Student: The target is a PadR family transcriptional regulator from Nocardioides.

Target sequence: TLSRMTGRDVGASRETLLMRGVLDMCVLAILEGEPLHAYGLVQRLQECGFSAVSYGTVYPLVTRLKKQGLVDQTLEESPSGPARNVLQVNRSGRTALRLWSEQWHRTTEITRRALSASQETRGNENHVS

Starting minibinder sequence: SENELAREMIEAVEAGGGSLSMEEYVRIFVEIYRRHDVSPDDFLIITMMVFDEFGVDFDEDDLEAFLDELAN

Predicted complex (target, then binder):
Amino acid sequence: TLSRMTGRDVGASRETLLMRGVLDMCVLAILEGEPLHAYGLVQRLQECGFSAVSYGTVYPLVTRLKKQGLVDQTLEESPSGPARNVLQVNRSGRTALRLWSEQWHRTTEITRRALSASQETRGNENHVS
Amino acid sequence: SENELAREMIEAVEAGGGSLSMEEYVRIFVEIYRRHDVSPDDFLIITMMVFDEFGVDFDEDDLEAFLDELAN
């Protein structure tokens, strides 16, 4: 029973959790480079290395970004068929992207320093012996 | 997979050229769904996302039509 409860938590991929934590920022960055419809955004994320990301993962995120006023949607003609809603980052979204990118940079620096301290401890023990 | 389901549904909308009725969407999307290993809840979420991408209105009567067809 206890193992079953903790097994569900332990079974989650660490990499997946980390990538979900940065996905908002990556979506804004991709859309800043090129306006895209939602399915095109999923494909671009997968090309960037989010290989497990799905339409069902991206849609609620895009909906939230639109609700926060960071992304706009426009119904535009498509060369491959009927008109489609194209997503575009707006001025507020570009401001958020810059802020989130700075926060991410600081977070990676803090993490890198902590990880380096752990490796220094193991290295020092090896030299002493 | 969910991505393969979404792809087929999007291709069906493209092939219809924007002329499909809601009744046609219900039949076509549920037929596609039955060929994939995706939960009914995930299928309905994806359906709403595809309709949103193409600007197709989706209301409670439409949802009921999908639920009725899924029950067949």

Tutor: All structures and outcomes here are computed predictions, not laboratory measurements.

Student: The first step combines E2L and I10T in the binder's helix 1. E2 hydrogen-bonds to target S54 and the backbone of G56, while binder I10 rests against target Y39. Could these mutations cost the binder some of its grip?

Tutor: Yes, the predicted grip loosens sharply. No reliable bound arrangement emerges, so there are no new contacts to interpret, and neither mutation can be singled out. The starting design remains the parent sequence.

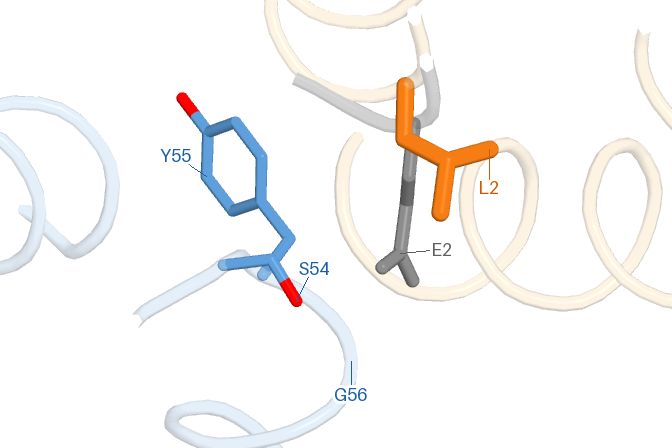
E2L near target S54, Y55 and G56, with the old side chain gray, the new one orange and target residues blue. Throughout, dashed lines are the polar contacts of just the one model drawn; the text counts only contacts that most of the models share.

Student: Binder F54, in helix 3, lies against target P82 and R84. Would you expect F54E to destabilise the complex?

Tutor: Yes, the complex is predicted to be greatly destabilised, and the binder cannot be placed with confidence. A charged glutamate probably cannot replace the broad nonpolar face that phenylalanine offers those residues.

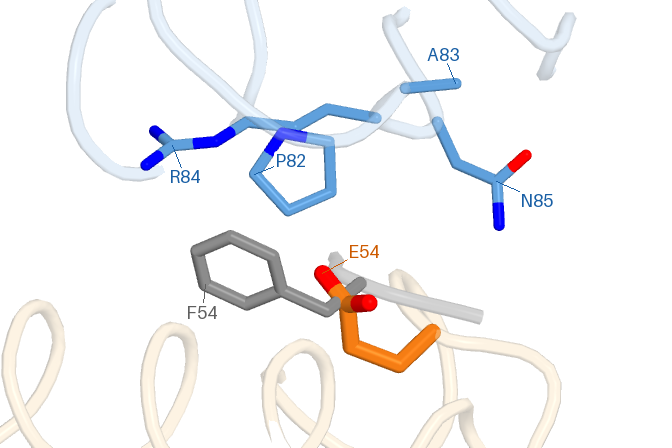
F54E beside target P82, A83, R84 and N85.

Student: What's the verdict on pairing I10W with F54E, changing the residues that meet target Y39 and target P82 and R84, respectively?

Tutor: Unfavorable: much weaker predicted binding, again without a dependable bound structure. F54E is very damaging alone, so this says little about the tryptophan.

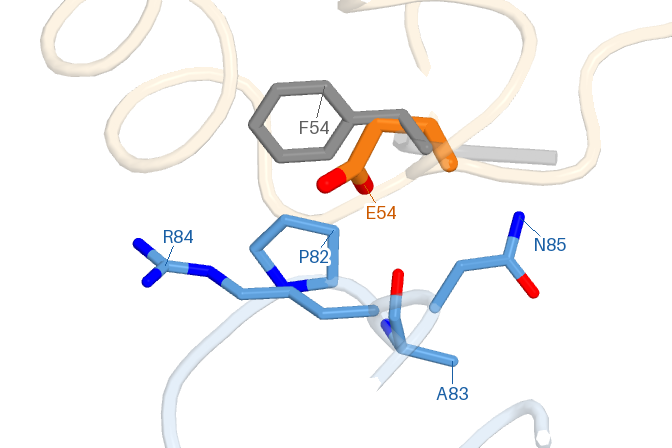
F54E, made together with I10W, near target P82 and R84.

Student: E2A removes the binder carboxylate that bonds to target S54 and G56. Does it strengthen or weaken the complex?

Tutor: It weakens the modelled complex. A2 only grazes target S54, although binder R7 gains contact with target Y39. The lost hydrogen bonds are the likely cost, since a methyl group cannot make them.

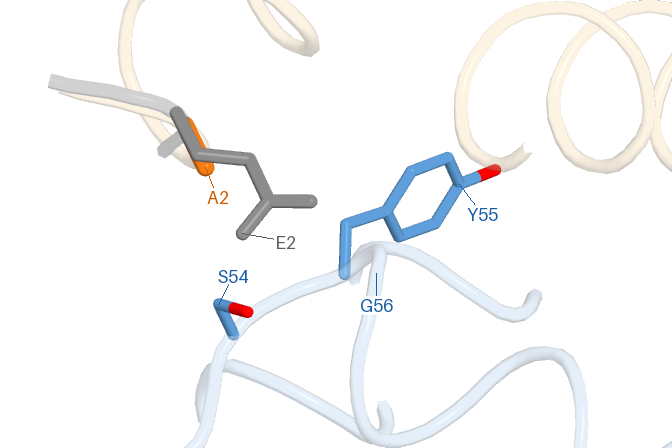
E2A beside target S54, Y55 and G56.

Student: Binder E53, in helix 3, hydrogen-bonds to target H37, Y55 and the Y39 backbone, and forms a salt bridge with target R84. With E53L, does the binder become less sticky?

Tutor: Yes, it is predicted to be less sticky. L53 still touches target H37, Y39 and R84 and keeps a backbone-to-backbone bond with target N85. Filling the space seems insufficient without the carboxylate's polar interactions.

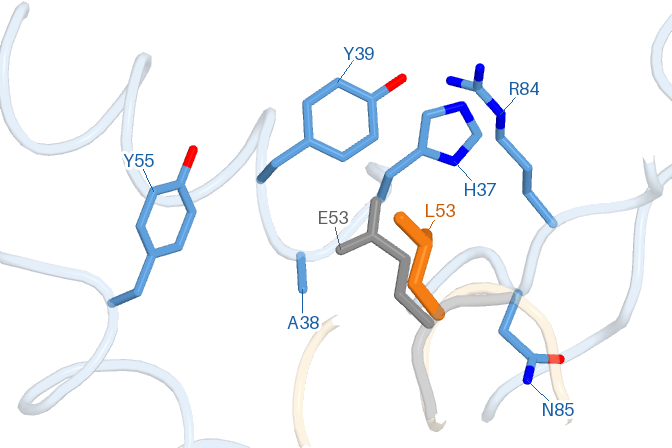
E53L among target H37, Y39, Y55, R84 and N85.

Student: Binder N3, in helix 1, bonds to the backbone of target V53 and touches S54, while binder I10 meets target Y39. Could N3A with I10W loosen the grip?

Tutor: Yes, the computed grip loosens. A3 has no lasting target contact, and W10 lies against target Y39 and R84. Binder E53 loses its hydrogen bond to target H37 and its salt bridge to R84. The bulky tryptophan may disturb that network, but N3A could also contribute.

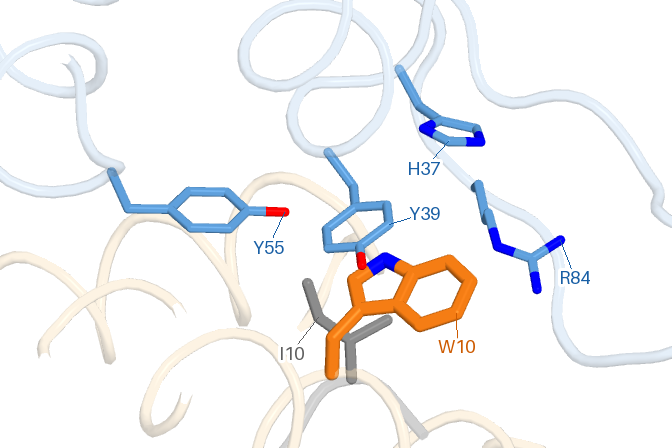
I10W with target H37, Y39, Y55 and R84.

Student: Binder V13, in helix 1, just brushes target P82. Would you expect V13F to destabilise the complex?

Tutor: No, predicted stability stays about the same. F13 makes fuller contact with target P82, but this brings no evident benefit, and the mutation is not kept.

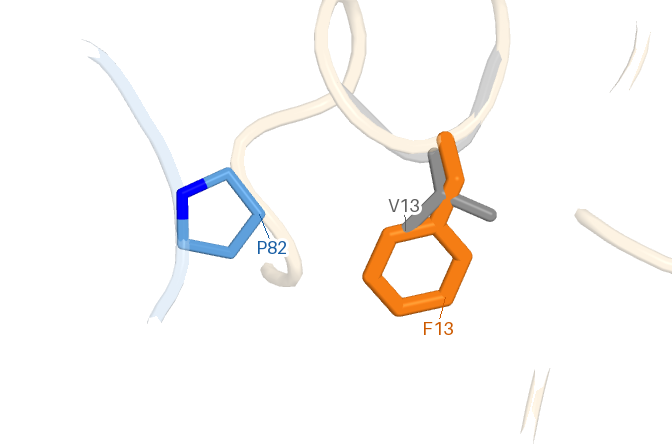
V13F next to target P82.

Student: What's the verdict on N3H, at the binder position that contacts target V53 and S54?

Tutor: Favorable: stronger predicted binding. H3 changes partners, hydrogen-bonding to target Y39 and Y55 and nestling against Y39 and Q43. Binder A6 and R7 also gain contact with target Y39, and binder E2 with target Y55. A ring that both packs and hydrogen-bonds probably suits these tyrosines, outweighing the bonds lost from binder E2 to target S54 and binder E53 to target H37. N3H joins the parent sequence.

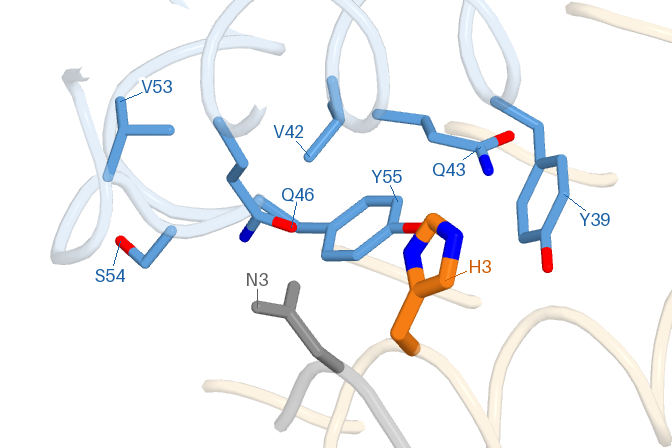
N3H among target Y39, Q43, V53, S54 and Y55.

Student: Binder E14, in helix 1, has a hydrogen bond to target S80 and a salt bridge with R84. Does E14I strengthen or weaken the complex?

Tutor: It strengthens the predicted complex. I14 gives up both interactions and settles against target P82, while binder E53 loses some packing against target R84. Covering the proline's nonpolar ring may be worth more than polar bonds that compete with water. E14I is carried forward.

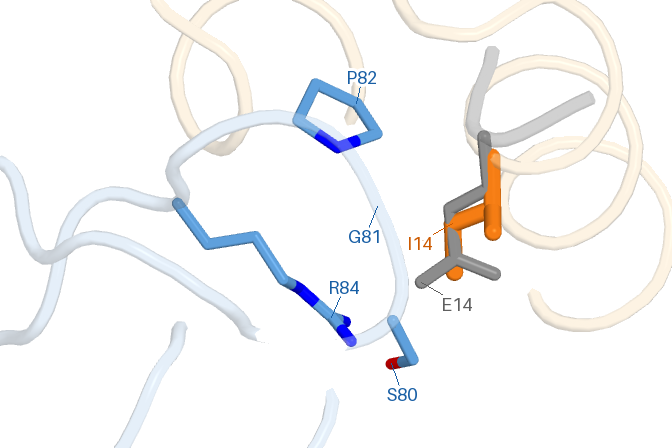
E14I beside target S80, G81, P82 and R84.

Student: Binder I10 still leans on target Y39. With I10L, does the binder become less sticky?

Tutor: Yes, less sticky in the prediction. L10 also touches target Y39, so the contacts alone don't explain it. Leucine has the same volume but branches farther from the backbone, which may give a poorer fit.

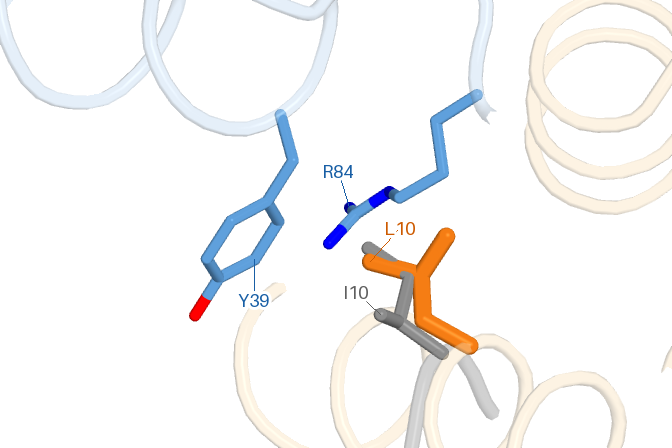
I10L near target Y39 and R84.

Student: Could I10M, at that same contact with target Y39, cost the binder some grip?

Tutor: Yes, the modelled grip loosens greatly. M10 keeps the contact, and binder E53 even regains its packing against target R84, so no missing interaction accounts for the drop. Together with I10L, this suggests that isoleucine's particular shape matters beyond its hydrophobicity.

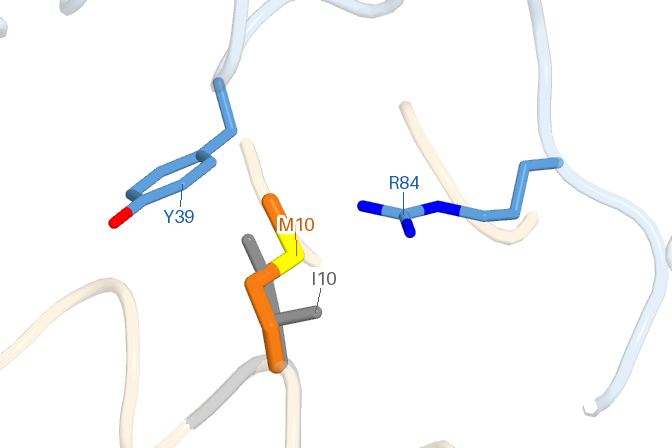
I10M near target Y39 and R84.

Student: Binder I45, in helix 3, sits against target G56 and Y59. Would you expect I45V to destabilise the complex?

Tutor: No, computed stability is essentially unchanged. V45 touches target Y55 and Y59, so the smaller branched side chain apparently serves about as well. The parent sequence keeps I45.

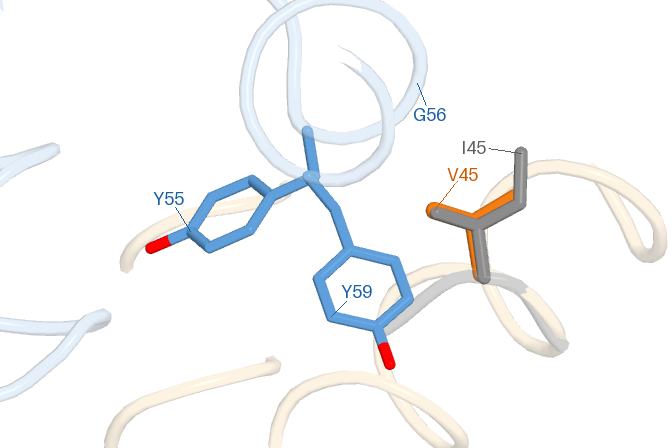
I45V with target Y55, G56 and Y59.

Student: Binder V13 only skims target P82, and binder S21, in a loop, has no consistent target contact. What's the verdict on V13I with S21T?

Tutor: Favorable: binding is predicted to be stronger. Yet I13 still only skims target P82, and T21 finds no regular partner on the target. The contacts don't explain the gain, and neither mutation can take the credit alone. Both enter the parent sequence.

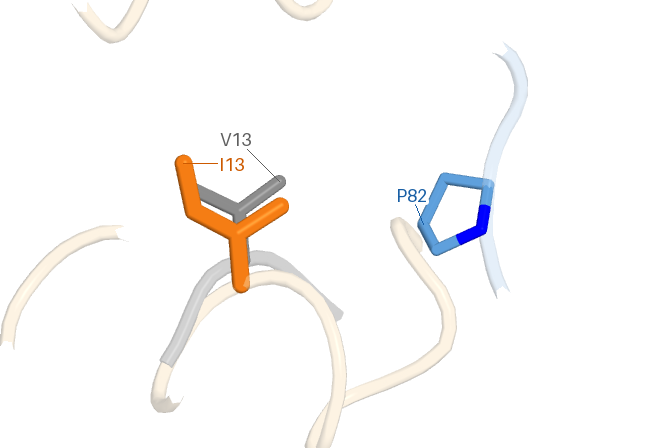
V13I next to target P82.

Student: Binder E2 now lies against target S54 and Y55 and bonds to the Y55 backbone, while binder I10 contacts target Y39. Does E2D with I10V strengthen or weaken the complex?

Tutor: It weakens the modelled complex. Each side chain is one carbon shorter. D2 touches target Y55 but loses the hydrogen bond and the S54 contact, while V10 still meets target Y39. Aspartate may lack the necessary reach, though valine could share the blame.

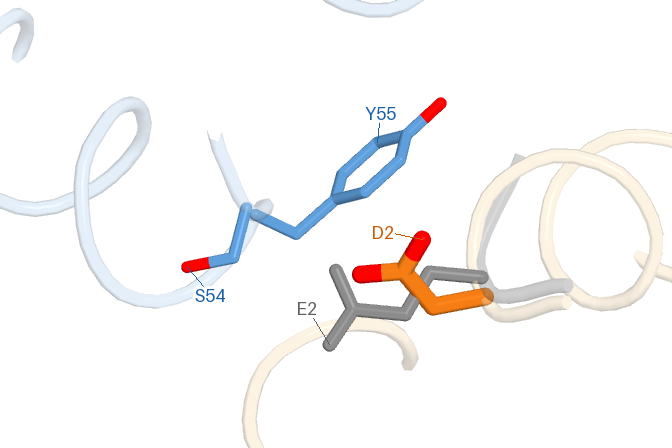
E2D beside target S54 and Y55.

Student: Binder H3 bonds to target Y39 and Y55 and also touches V42 and Q43. Binder I45 contacts target Y55, G56 and Y59. With H3F and I45W, does the binder become less sticky?

Tutor: Yes, it is expected to be less sticky. F3 lies against target Y39, V42, Q43 and Q46, and W45 adds target P60 to that position's contacts. Phenylalanine cannot make histidine's hydrogen bonds, which may outweigh the wider coverage, but the tryptophan's effect cannot be separated.

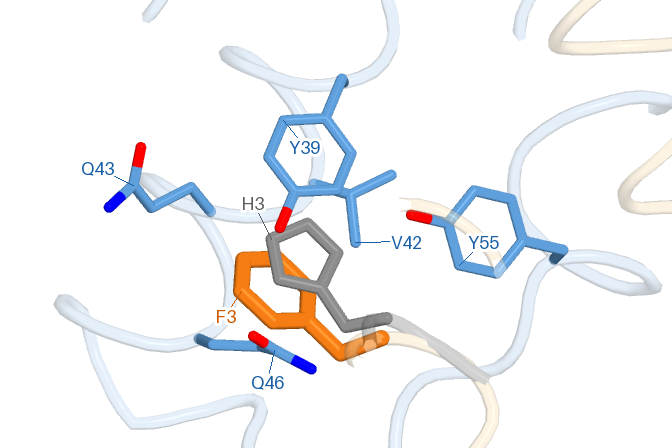
H3F among target Y39, V42, Q43, Q46 and Y55.

Student: Binder E53 currently bonds to target H37 and the backbones of Y39 and N85, and pairs with the charge of target R84. Could E53T cost some grip?

Tutor: Yes, the predicted grip becomes far looser. T53 retains only the backbone bond to target N85. Binder H3 loses target Y39 while bonding to Q46, binder E2 loses target S54, and binder M49 gains target Y39. Like leucine, threonine lacks the carboxylate that this site appears to need.

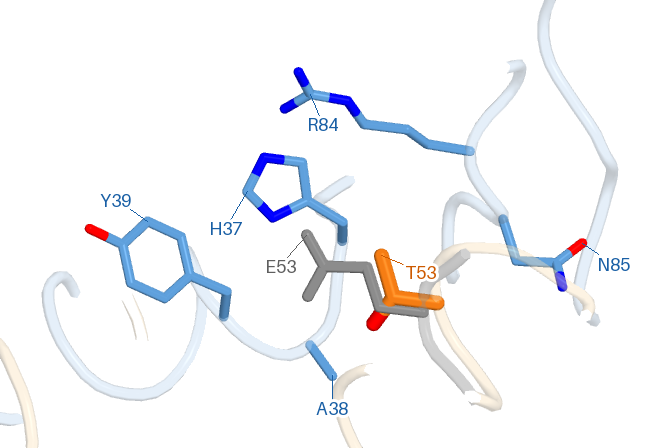
E53T among target H37, A38, Y39, R84 and N85.

Student: Would you expect E2K to destabilise the complex, given that binder E2 touches target S54 and Y55 and bonds to the Y55 backbone?

Tutor: Yes, the prediction is a large loss of stability. K2 keeps only the contact with target S54, and binder I45 also loses touch with target Y55. Lysine reverses the charge, and its ammonium group cannot accept a hydrogen bond. As with alanine, the missing acceptor is probably part of the problem.

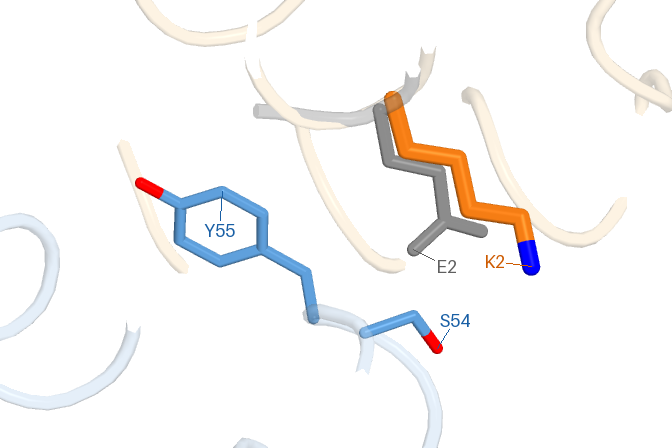
E2K beside target S54 and Y55.

Student: Binder D57 sits in a loop without any persistent target contact. What's the verdict on D57E?

Tutor: Indifferent: no real change in predicted binding. E57 doesn't engage the target either, so lengthening the side chain while preserving its charge probably matters little. D57 stays.

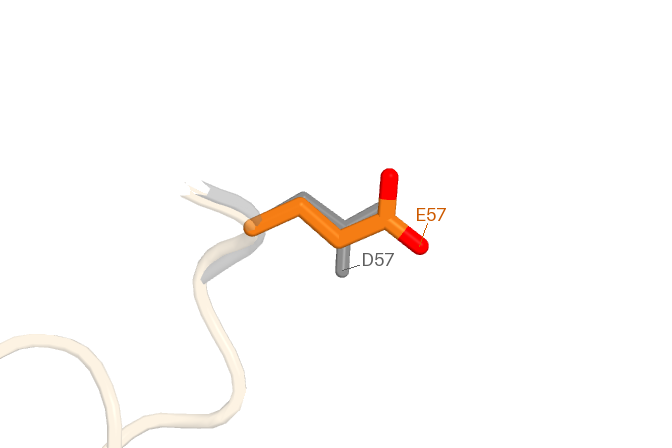
D57E, with no target residue close enough to be drawn.

Student: Which design is best overall?

Tutor: The one carrying N3H, V13I, E14I and S21T. It is predicted to bind far better than the starting design, and its interface is modelled with confidence.

Final sequence: SEHELAREMIEAIIAGGGSLTMEEYVRIFVEIYRRHDVSPDDFLIITMMVFDEFGVDFDEDDLEAFLDELAN

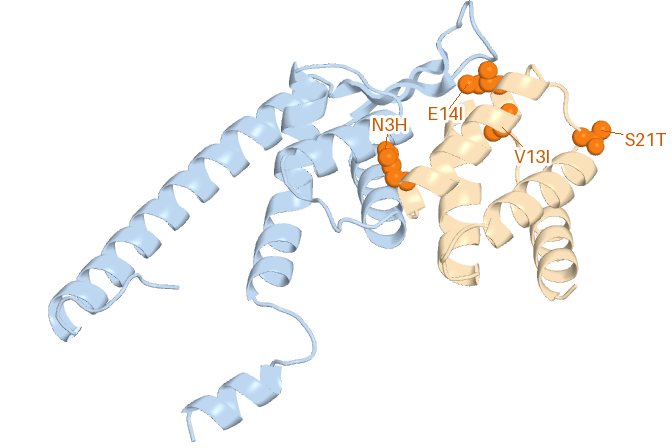
The whole final complex, with the target pale blue, the binder pale orange and side chains that differ from the start as orange spheres.

Student: What does this target want from a binder?

Tutor: The predictions favor two helices that cover target Y39, Y55, Y59 and P82, anchored by well-placed polar groups.

On binder helix 1, they favor glutamate at position 2 to reach the target backbone near Y55, and histidine at 3 to bond with target Y39 and Y55. Isoleucine suits binder position 10, against target Y39, and position 14, against target P82. Binder I13 and T21 are favored as a pair, for unclear reasons.

On binder helix 3, they favor glutamate at 53 for target H37, R84 and the Y39 backbone, and phenylalanine at 54 for target P82 and R84. Binder position 45 accepts isoleucine or valine. Binder A6, R7, I46, M48 and M49 add packing around the target tyrosines, and binder D52 forms a salt bridge with target K66, though no step tests these positions.

The predictions argue against removing the carboxylate at binder position 2 or 53, putting glutamate at 54, or treating leucine and methionine as equivalent to isoleucine at 10. They also give no support to adding bulk merely to touch more of the target: side-chain shape and hydrogen-bond placement appear to matter more.